# A minibinder interface on a DinB-like protein

The starting design is a 93-residue helical minibinder set against a DinB-like domain-containing protein from Shouchella clausii. All structures and binding effects here come from computation, with none measured.

Target sequence: MTYAAFSYARMANEQTLQTIPAEKHDIIPAGFKNSVHWNYGHILVIADHVLGHAPTFEKTIPKEYYHPFAKGSSPLQWTDKVPSIETLQEAAAKQQQAAQKLATETGGTEKTAPFTLRGQSFQTVDELLSIVAFHEGMHYRTLLHYSNLFSN

Starting design: MPFGDPETDALVAAVEEAARREGPRAAYRMFRDNLDRFSAEQLREYYDYYLFEADEGDPGQIAFLNILFALMYRDDLGMSEEELERRALPDPR

Co-folded model of the target and the binder:
């Protein structure tokens, strides 16, 4: 059940990324804090962190991606080499395979280390997938905004 | 605060306020000086929350997130104490 929501959000984000011209991926438009490139990396880092609370999850996102795509970072402040969108798309494909494997092999009911937000604990594979899907839905809305802005 | 441990929540609020009033270096020093007040589990819970929920418009929350990141990954990234302090201090501009 919850893998379907995660899978849909990931597919929606991938399809939306493809509607945005590559030359626009690093632009920070007026009124935005970040770029398409940053938002795409951020999605992967958050999913890696949250799903990593499951002991059987195969984490695929390098630790060095966490800082450049964390909240409070910005493409204007990037001092380190950051992965390209193409590298991130390869990482996303591997991550989706790892998430699918996690969901199917555990049946969603495997207990995990708790991921806690505002006193609400997420501590099964299904619960982790649900909060990741929620987060990626918020970024899907953000990517749609970029797509509309750059559609000329 | 979202966690319900009043002692550590109050300390985090003070760290955030130090960042807002005096800058991220002051926040780092206040947190470092009080690190022993936090369990490893509490630090993970704060990191979970701030990584997911931090308000990008609040320099206090962003400063605390940068501190948590540096602490959670310092050994894995091979950071010296000077490098930890530098990365905990986001661009002031």
């Amino acid at each position: 059940m919850t893998y379907a929501a995660f899978s849909y959000a990931r597919m929606a984000n991938e399809q939306t990324l493809q509607t945005i011209p590559a030359e626009k991926h690093d632009i920070i438009p007026a009124g935005f804090k970040n770029s398409v490139h940053w938002n795409y990396g951020h999605i992967l880092v958050i999913a890696d962190h949250v799903l990593g609370h499951a002991p059987t999850f195969e984490k695929t996102i390098p630790k060095e991606y966490y800082h450049p795509f964390a909240k409070g970072s910005s493409p204007l402040q990037w001092t380190d080499k950051v992965p390209s969108i193409e590298t991130l798309q390869e990482a996303a494909a591997k991550q989706q395979q790892a998430a699918q494997k996690l969901a199917t092999e555990t049946g969603g009911t495997e207990k995990t280390a708790p991921f806690t937000l505002r006193g609400q604990s997420f501590q099964t594979v299904d619960e982790l997938l649900s909060i990741v899907a929620f987060h990626e839905g918020m970024h899907y809305r953000t990517l749609l905004h970029y797509s509309n802005l750059f559609s000329n | 605060m979202p966690f319900g441990d009043p002692e550590t929540d109050a300390l985090v609020a003070a760290v955030e306020e130090a960042a807002r009033r005096e800058g991220p270096r002051a926040a780092y020093r206040m947190f470092r000086d009080n690190l022993d007040r936090f369990s490893a589990e509490q630090l993970r819970e704060y990191y979970d929350y701030y990584l997911f929920e931090a308000d990008e418009g609040d320099p206090g929350q962003i400063a605390f997130l940068n501190i948590l990141f540096a602490l959670m990954y310092r050994d894995d990234l091979g950071m010296s104490e000077e490098e930890l302090e530098r990365r905990a201090l986001p661009d002031p501009r």

The binder's helix 3 lies across target I46, H49, H53, F115 and L117. The following loop meets target K71, and helix 4 runs along target K63, Y66 and H67. Each trial makes swaps in the parent sequence, the best design so far, and is compared with it.

## Helix 3 and the interface edges

Trial 1 is D48E+D91S. Binder D48 hydrogen-bonds to target H49 and H53 beside F115, while D91 rests on target Q77. Provided these swaps are present, the binder's predicted hold loosens sharply. No reliable pose emerges. Glutamate may be too long for the histidine pair, though D91S could also contribute.

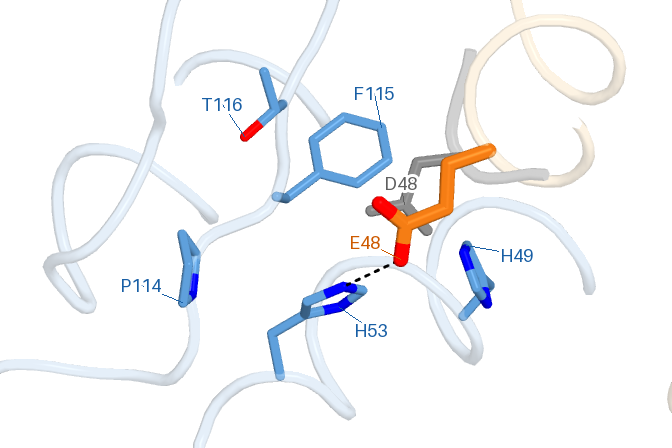
D48E near target H49, H53 and F115, with the old side chain gray, the new one orange and target residues blue. Throughout, dashed lines are the polar contacts of just the one model drawn; a bond that most other predictions lack is treated as absent in the text.

Trial 2 is P2A+E45A+L51I+E56P. Binder P2 touches target R118, E45 grazes T116, L51 sits against I46 and H49, and E56 lies along K71. According to the prediction, the combination makes the binder far worse at holding the target. Its placement becomes uncertain. One suspect is isoleucine, whose branch near the backbone may fit poorly at 51.

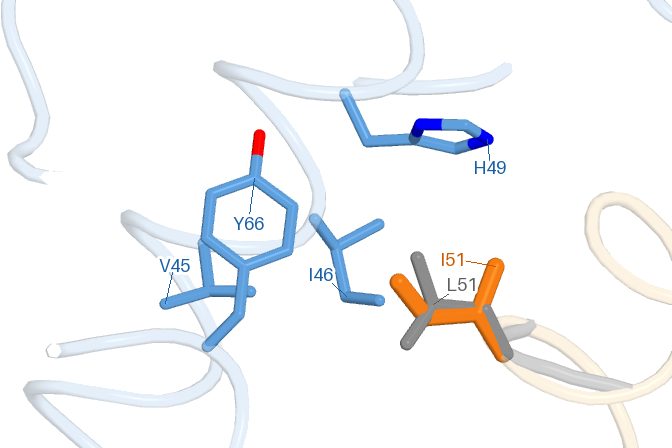
L51I beside target V45, I46, H49 and Y66.

Trial 3 is I62Q+R87Y. Binder I62 covers target K71 and G72, and R87 brushes H67. For this variant, predicted affinity declines steeply. Without a dependable pose, one can only infer that polar glutamine may replace a useful nonpolar contact.

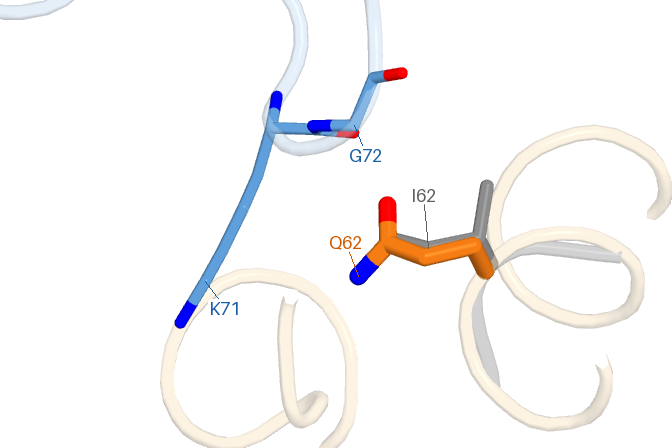
I62Q next to target K71 and G72.

## Around the target's histidines

Trial 4 is Y47N+M72Y. Binder Y47 leans on target H49, while M72 has no lasting contact. The predicted effect on affinity is strongly beneficial, and this becomes the parent sequence. N47 only skims H49, but Y72 now lies against target K63, which binder D76 leaves. Binder N66 and Y73 gain hydrogen bonds to target H67. Better seating of helix 4 is a plausible reason, although neither swap is tested alone.

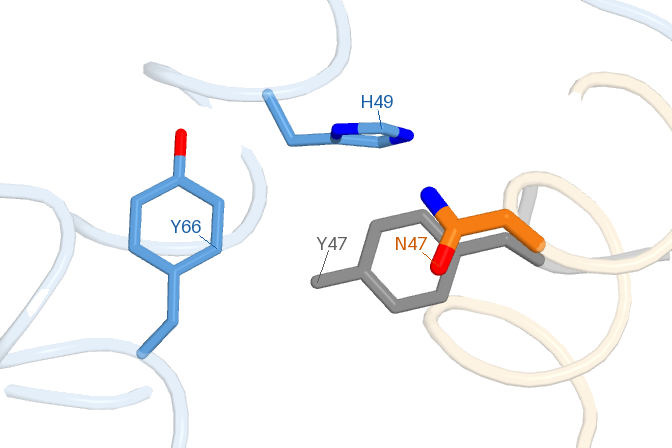
Y47N near target H49 and Y66.

Trial 5 is N47R+E56Q. Binder N47 lightly touches target H49, while E56 contacts K71 and hydrogen-bonds to the G72 backbone. With these swaps, computed affinity falls a long way. The complex is no longer convincingly modelled. Both swaps make the binder more positive, which may be unwelcome near K71.

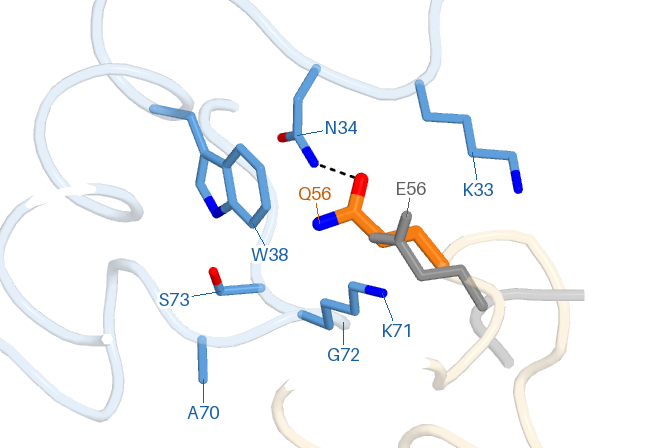
E56Q among target K33, N34, W38, K71 and G72.

Trial 6 is E53R+N66R. Binder E53 is just within reach of target K71, L117 and R118, and N66 hydrogen-bonds to target H67. Provided both arginines are present, the modelled hold loosens greatly. No clear pose remains. Repulsion from K71 and R118, or loss of the H67 bond, could be responsible.

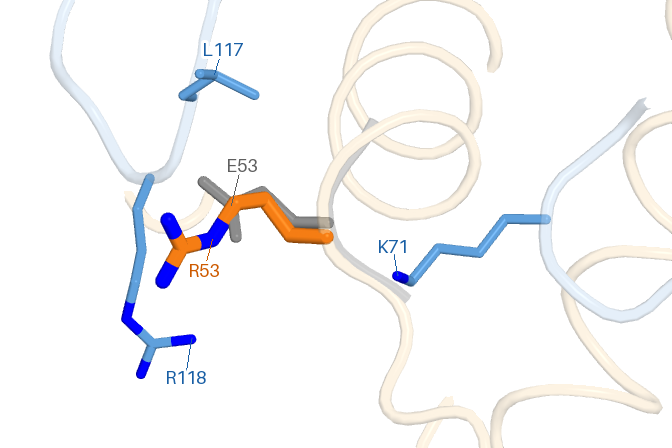
E53R facing target K71, L117 and R118.

## Helix 4 and the neighbouring surface

Trial 7 is P2L+E45A+E56P+F69I. Binder P2 meets target R118 and the G119 backbone, E45 grazes T116, E56 engages K71 and G72, and F69 spans Y66, H67 and A70. According to the prediction, the set makes the binder worse at holding the target.

L2 and A45 make no lasting contact, P56 keeps K71 but loses the G72 bond, and I69 no longer reaches A70. Binder N66 and Y73 both lose their hydrogen bonds to H67, though N66 still touches it. These losses probably outweigh new contacts from binder D48 to the target T116 backbone and from Y72 to target Y66.

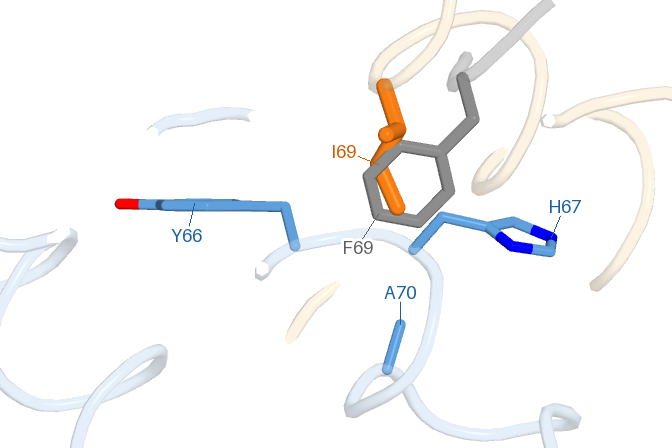
F69I against target Y66, H67 and A70.

Trial 8 is L65Y+Y73N. Binder L65 rests on target K71, while Y73 both lies against and hydrogen-bonds to H67. For this variant, expected affinity declines heavily. The binder finds no settled position. Tyrosine may crowd K71, and asparagine may be too short to replace the ring at H67.

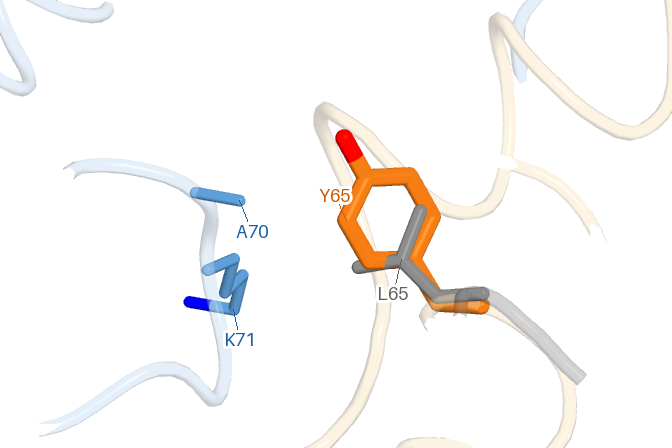
L65Y beside target A70 and K71.

Trial 9 is E45S+N47V+F52L+F69H. Binder E45 and N47 skim target T116 and H49, respectively. F52 nestles among target I46, V50, F115, L117, I131 and H135, its backbone bonded to K71, and F69 covers Y66, H67 and A70. The predicted effect on affinity is severely detrimental. No trustworthy pose shows why, though altering two nonpolar contacts together may be too disruptive.

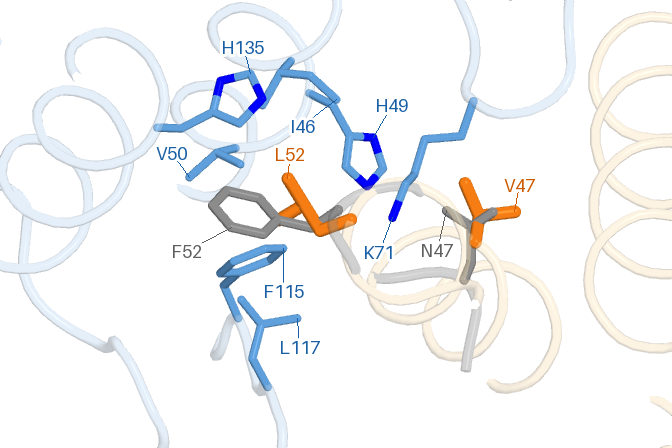
F52L and N47V near target I46, H49, V50, F115 and L117.

Trial 10 is P2A+E22Y+D48Y+L51Y. Binder P2 touches target R118 and G119, E22 has no regular partner, D48 bonds to H49 and H53, and L51 contacts I46, H49 and Y66. With this set, modelled affinity falls sharply. The binding arrangement is unresolved. Tyrosines a helical turn apart may overfill the space around H49.

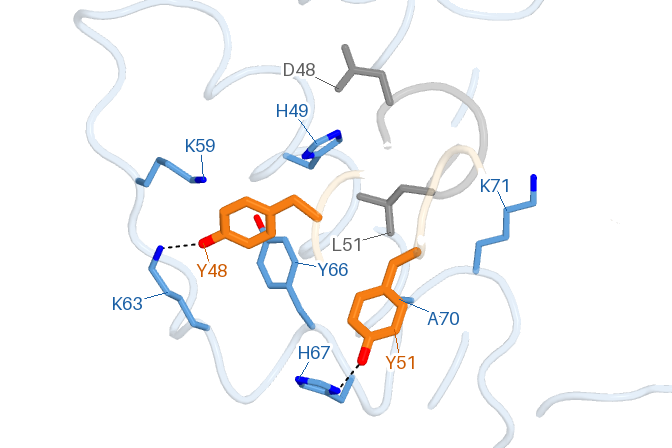
L51Y and D48Y near target H49, K63, Y66 and H67.

Trial 11 is E45L+E56A+Y73E+R87K. Binder E45 brushes target T116, E56 holds K71 and G72, Y73 bonds to H67, and R87 forms a salt bridge with D80. Provided these swaps are present, the predicted hold loosens drastically. No credible pose results, perhaps because several separate polar contacts are disturbed together.

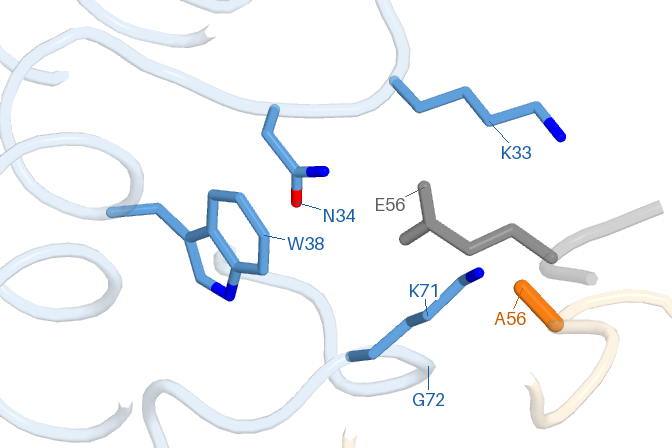
E56A near target K33, N34, W38, K71 and G72.

## The helix 3 face and its adjoining loop

Trial 12 is N47Y+D48T+L51M+F52I. Binder N47 skims target H49, D48 bonds to H49 and H53, L51 touches I46, H49 and Y66, and F52 occupies the nonpolar patch around F115 and L117. According to the prediction, these swaps make the binder better at holding the target, and they join Y72 in the parent sequence.

The restored Y47 rests on H49. T48 keeps both histidine hydrogen bonds and the F115 contact while also fitting against the histidines. M51 retains I46 and Y66. I52 keeps only L117 and the backbone bond to K71, and binder E53 now lies against target R118. A closer fit at the histidines may offset the smaller residue at 52, but no swap is isolated. The return of Y47 suggests that asparagine was not essential to trial 4's gain.

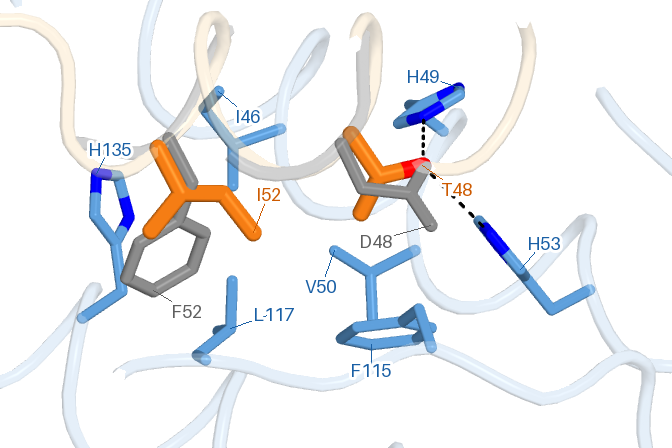
F52I and D48T with target I46, H49, H53, F115 and L117.

Trial 13 is E41D+R44Y+I52V+F69W. Binder E41 has no consistent contact, while R44 touches target H53 and bonds to the P114 backbone. I52 meets L117 and K71, and F69 covers Y66, H67 and A70. For this variant, computed affinity declines markedly. The pose is too uncertain to explain this, but tyrosine may miss P114, valine may be too small, or tryptophan too large.

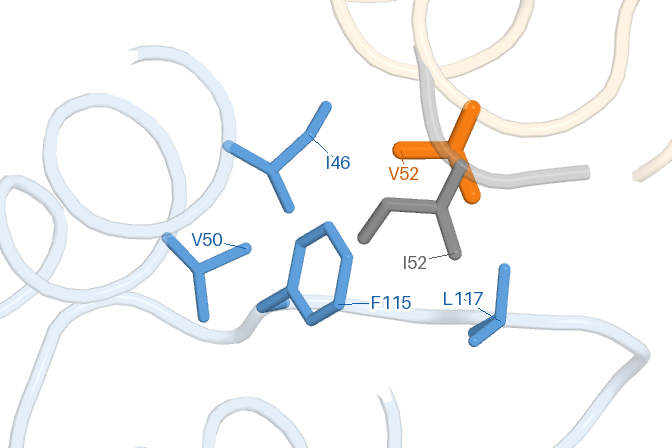
I52V near target I46, V50, F115 and L117.

Trial 14 is T48Y+E53A. Binder T48 bonds to target H49 and H53, and binder E53 forms a salt bridge with target R118. The expected effect on affinity is strongly detrimental. No firm placement emerges. Alanine cannot make the salt bridge, and tyrosine at 48 is again a suspect for crowding.

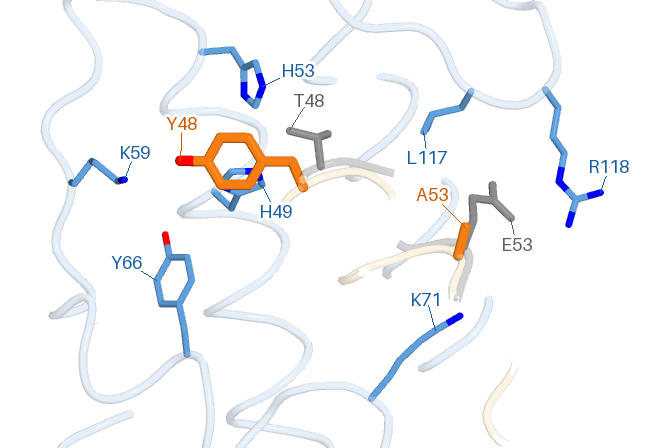
T48Y+E53A overlaid on the parent's pose, near target H49, H53, L117 and R118.

Trial 15 is E53Q+E56Q+N66S+A88N. Binder E53 pairs with target R118, E56 engages K71 and G72, N66 bonds to H67, and A88 grazes H67. With these swaps, predicted affinity falls steeply. The docking is again unreliable. Glutamine preserves size but removes charge, suggesting that the acids matter, although a shorter side chain at 66 could also hurt.

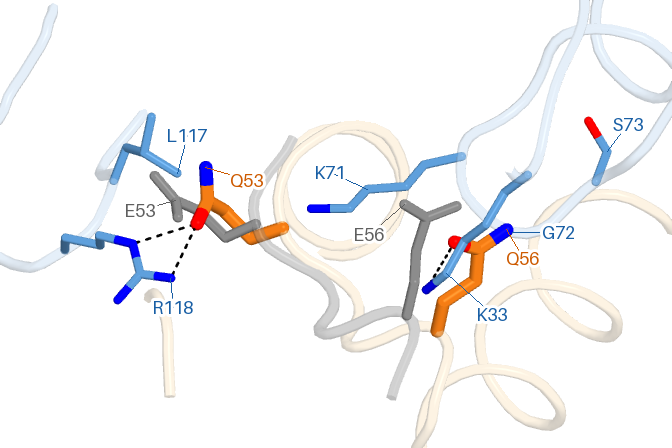
E56Q and E53Q near target K71, G72 and R118.

## What this target wants

The best design comes from trial 12 and differs from the start by D48T+L51M+F52I+M72Y. Its interface is confidently modelled, and it is predicted to bind far better than the starting design.

Final sequence: MPFGDPETDALVAAVEEAARREGPRAAYRMFRDNLDRFSAEQLREYYTYYMIEADEGDPGQIAFLNILFALYYRDDLGMSEEELERRALPDPR

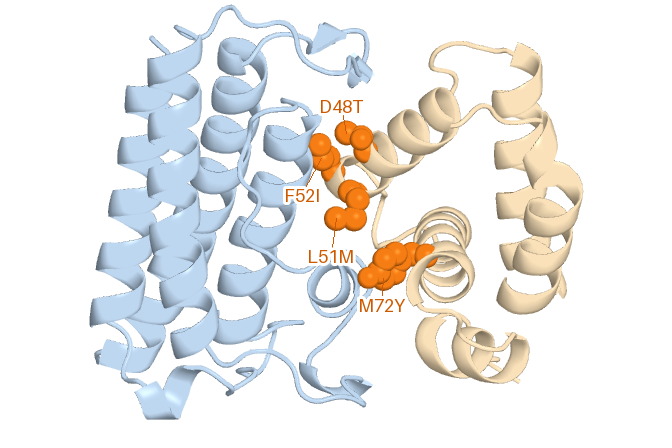
The final complex, with the target pale blue, the binder pale orange and side chains changed from the start as orange spheres.

Because every trial combines swaps, preferences at single positions remain inferences. On binder helix 3, the predictions favor a compact hydrogen-bonding residue at 48, threonine or aspartate, for target H49 and H53, flanked by R44 and Y47. They favor methionine or leucine at 51 against target I46, and isoleucine or phenylalanine at 52 against L117. Glutamates at 53 and 56 suit target R118 and the K71–G72 loop.

On helix 4, they favor nonpolar I62 and F69, tyrosine at 72 against target K63, and N66 and Y73 as hydrogen-bond partners for target H67. Binder R87 adds a salt bridge to target D80.

The predictions argue against longer or bulkier residues at 48, a ring at 51, removing the negative charge at 53 or 56, and replacing F69 or the side chains that bond to target H67.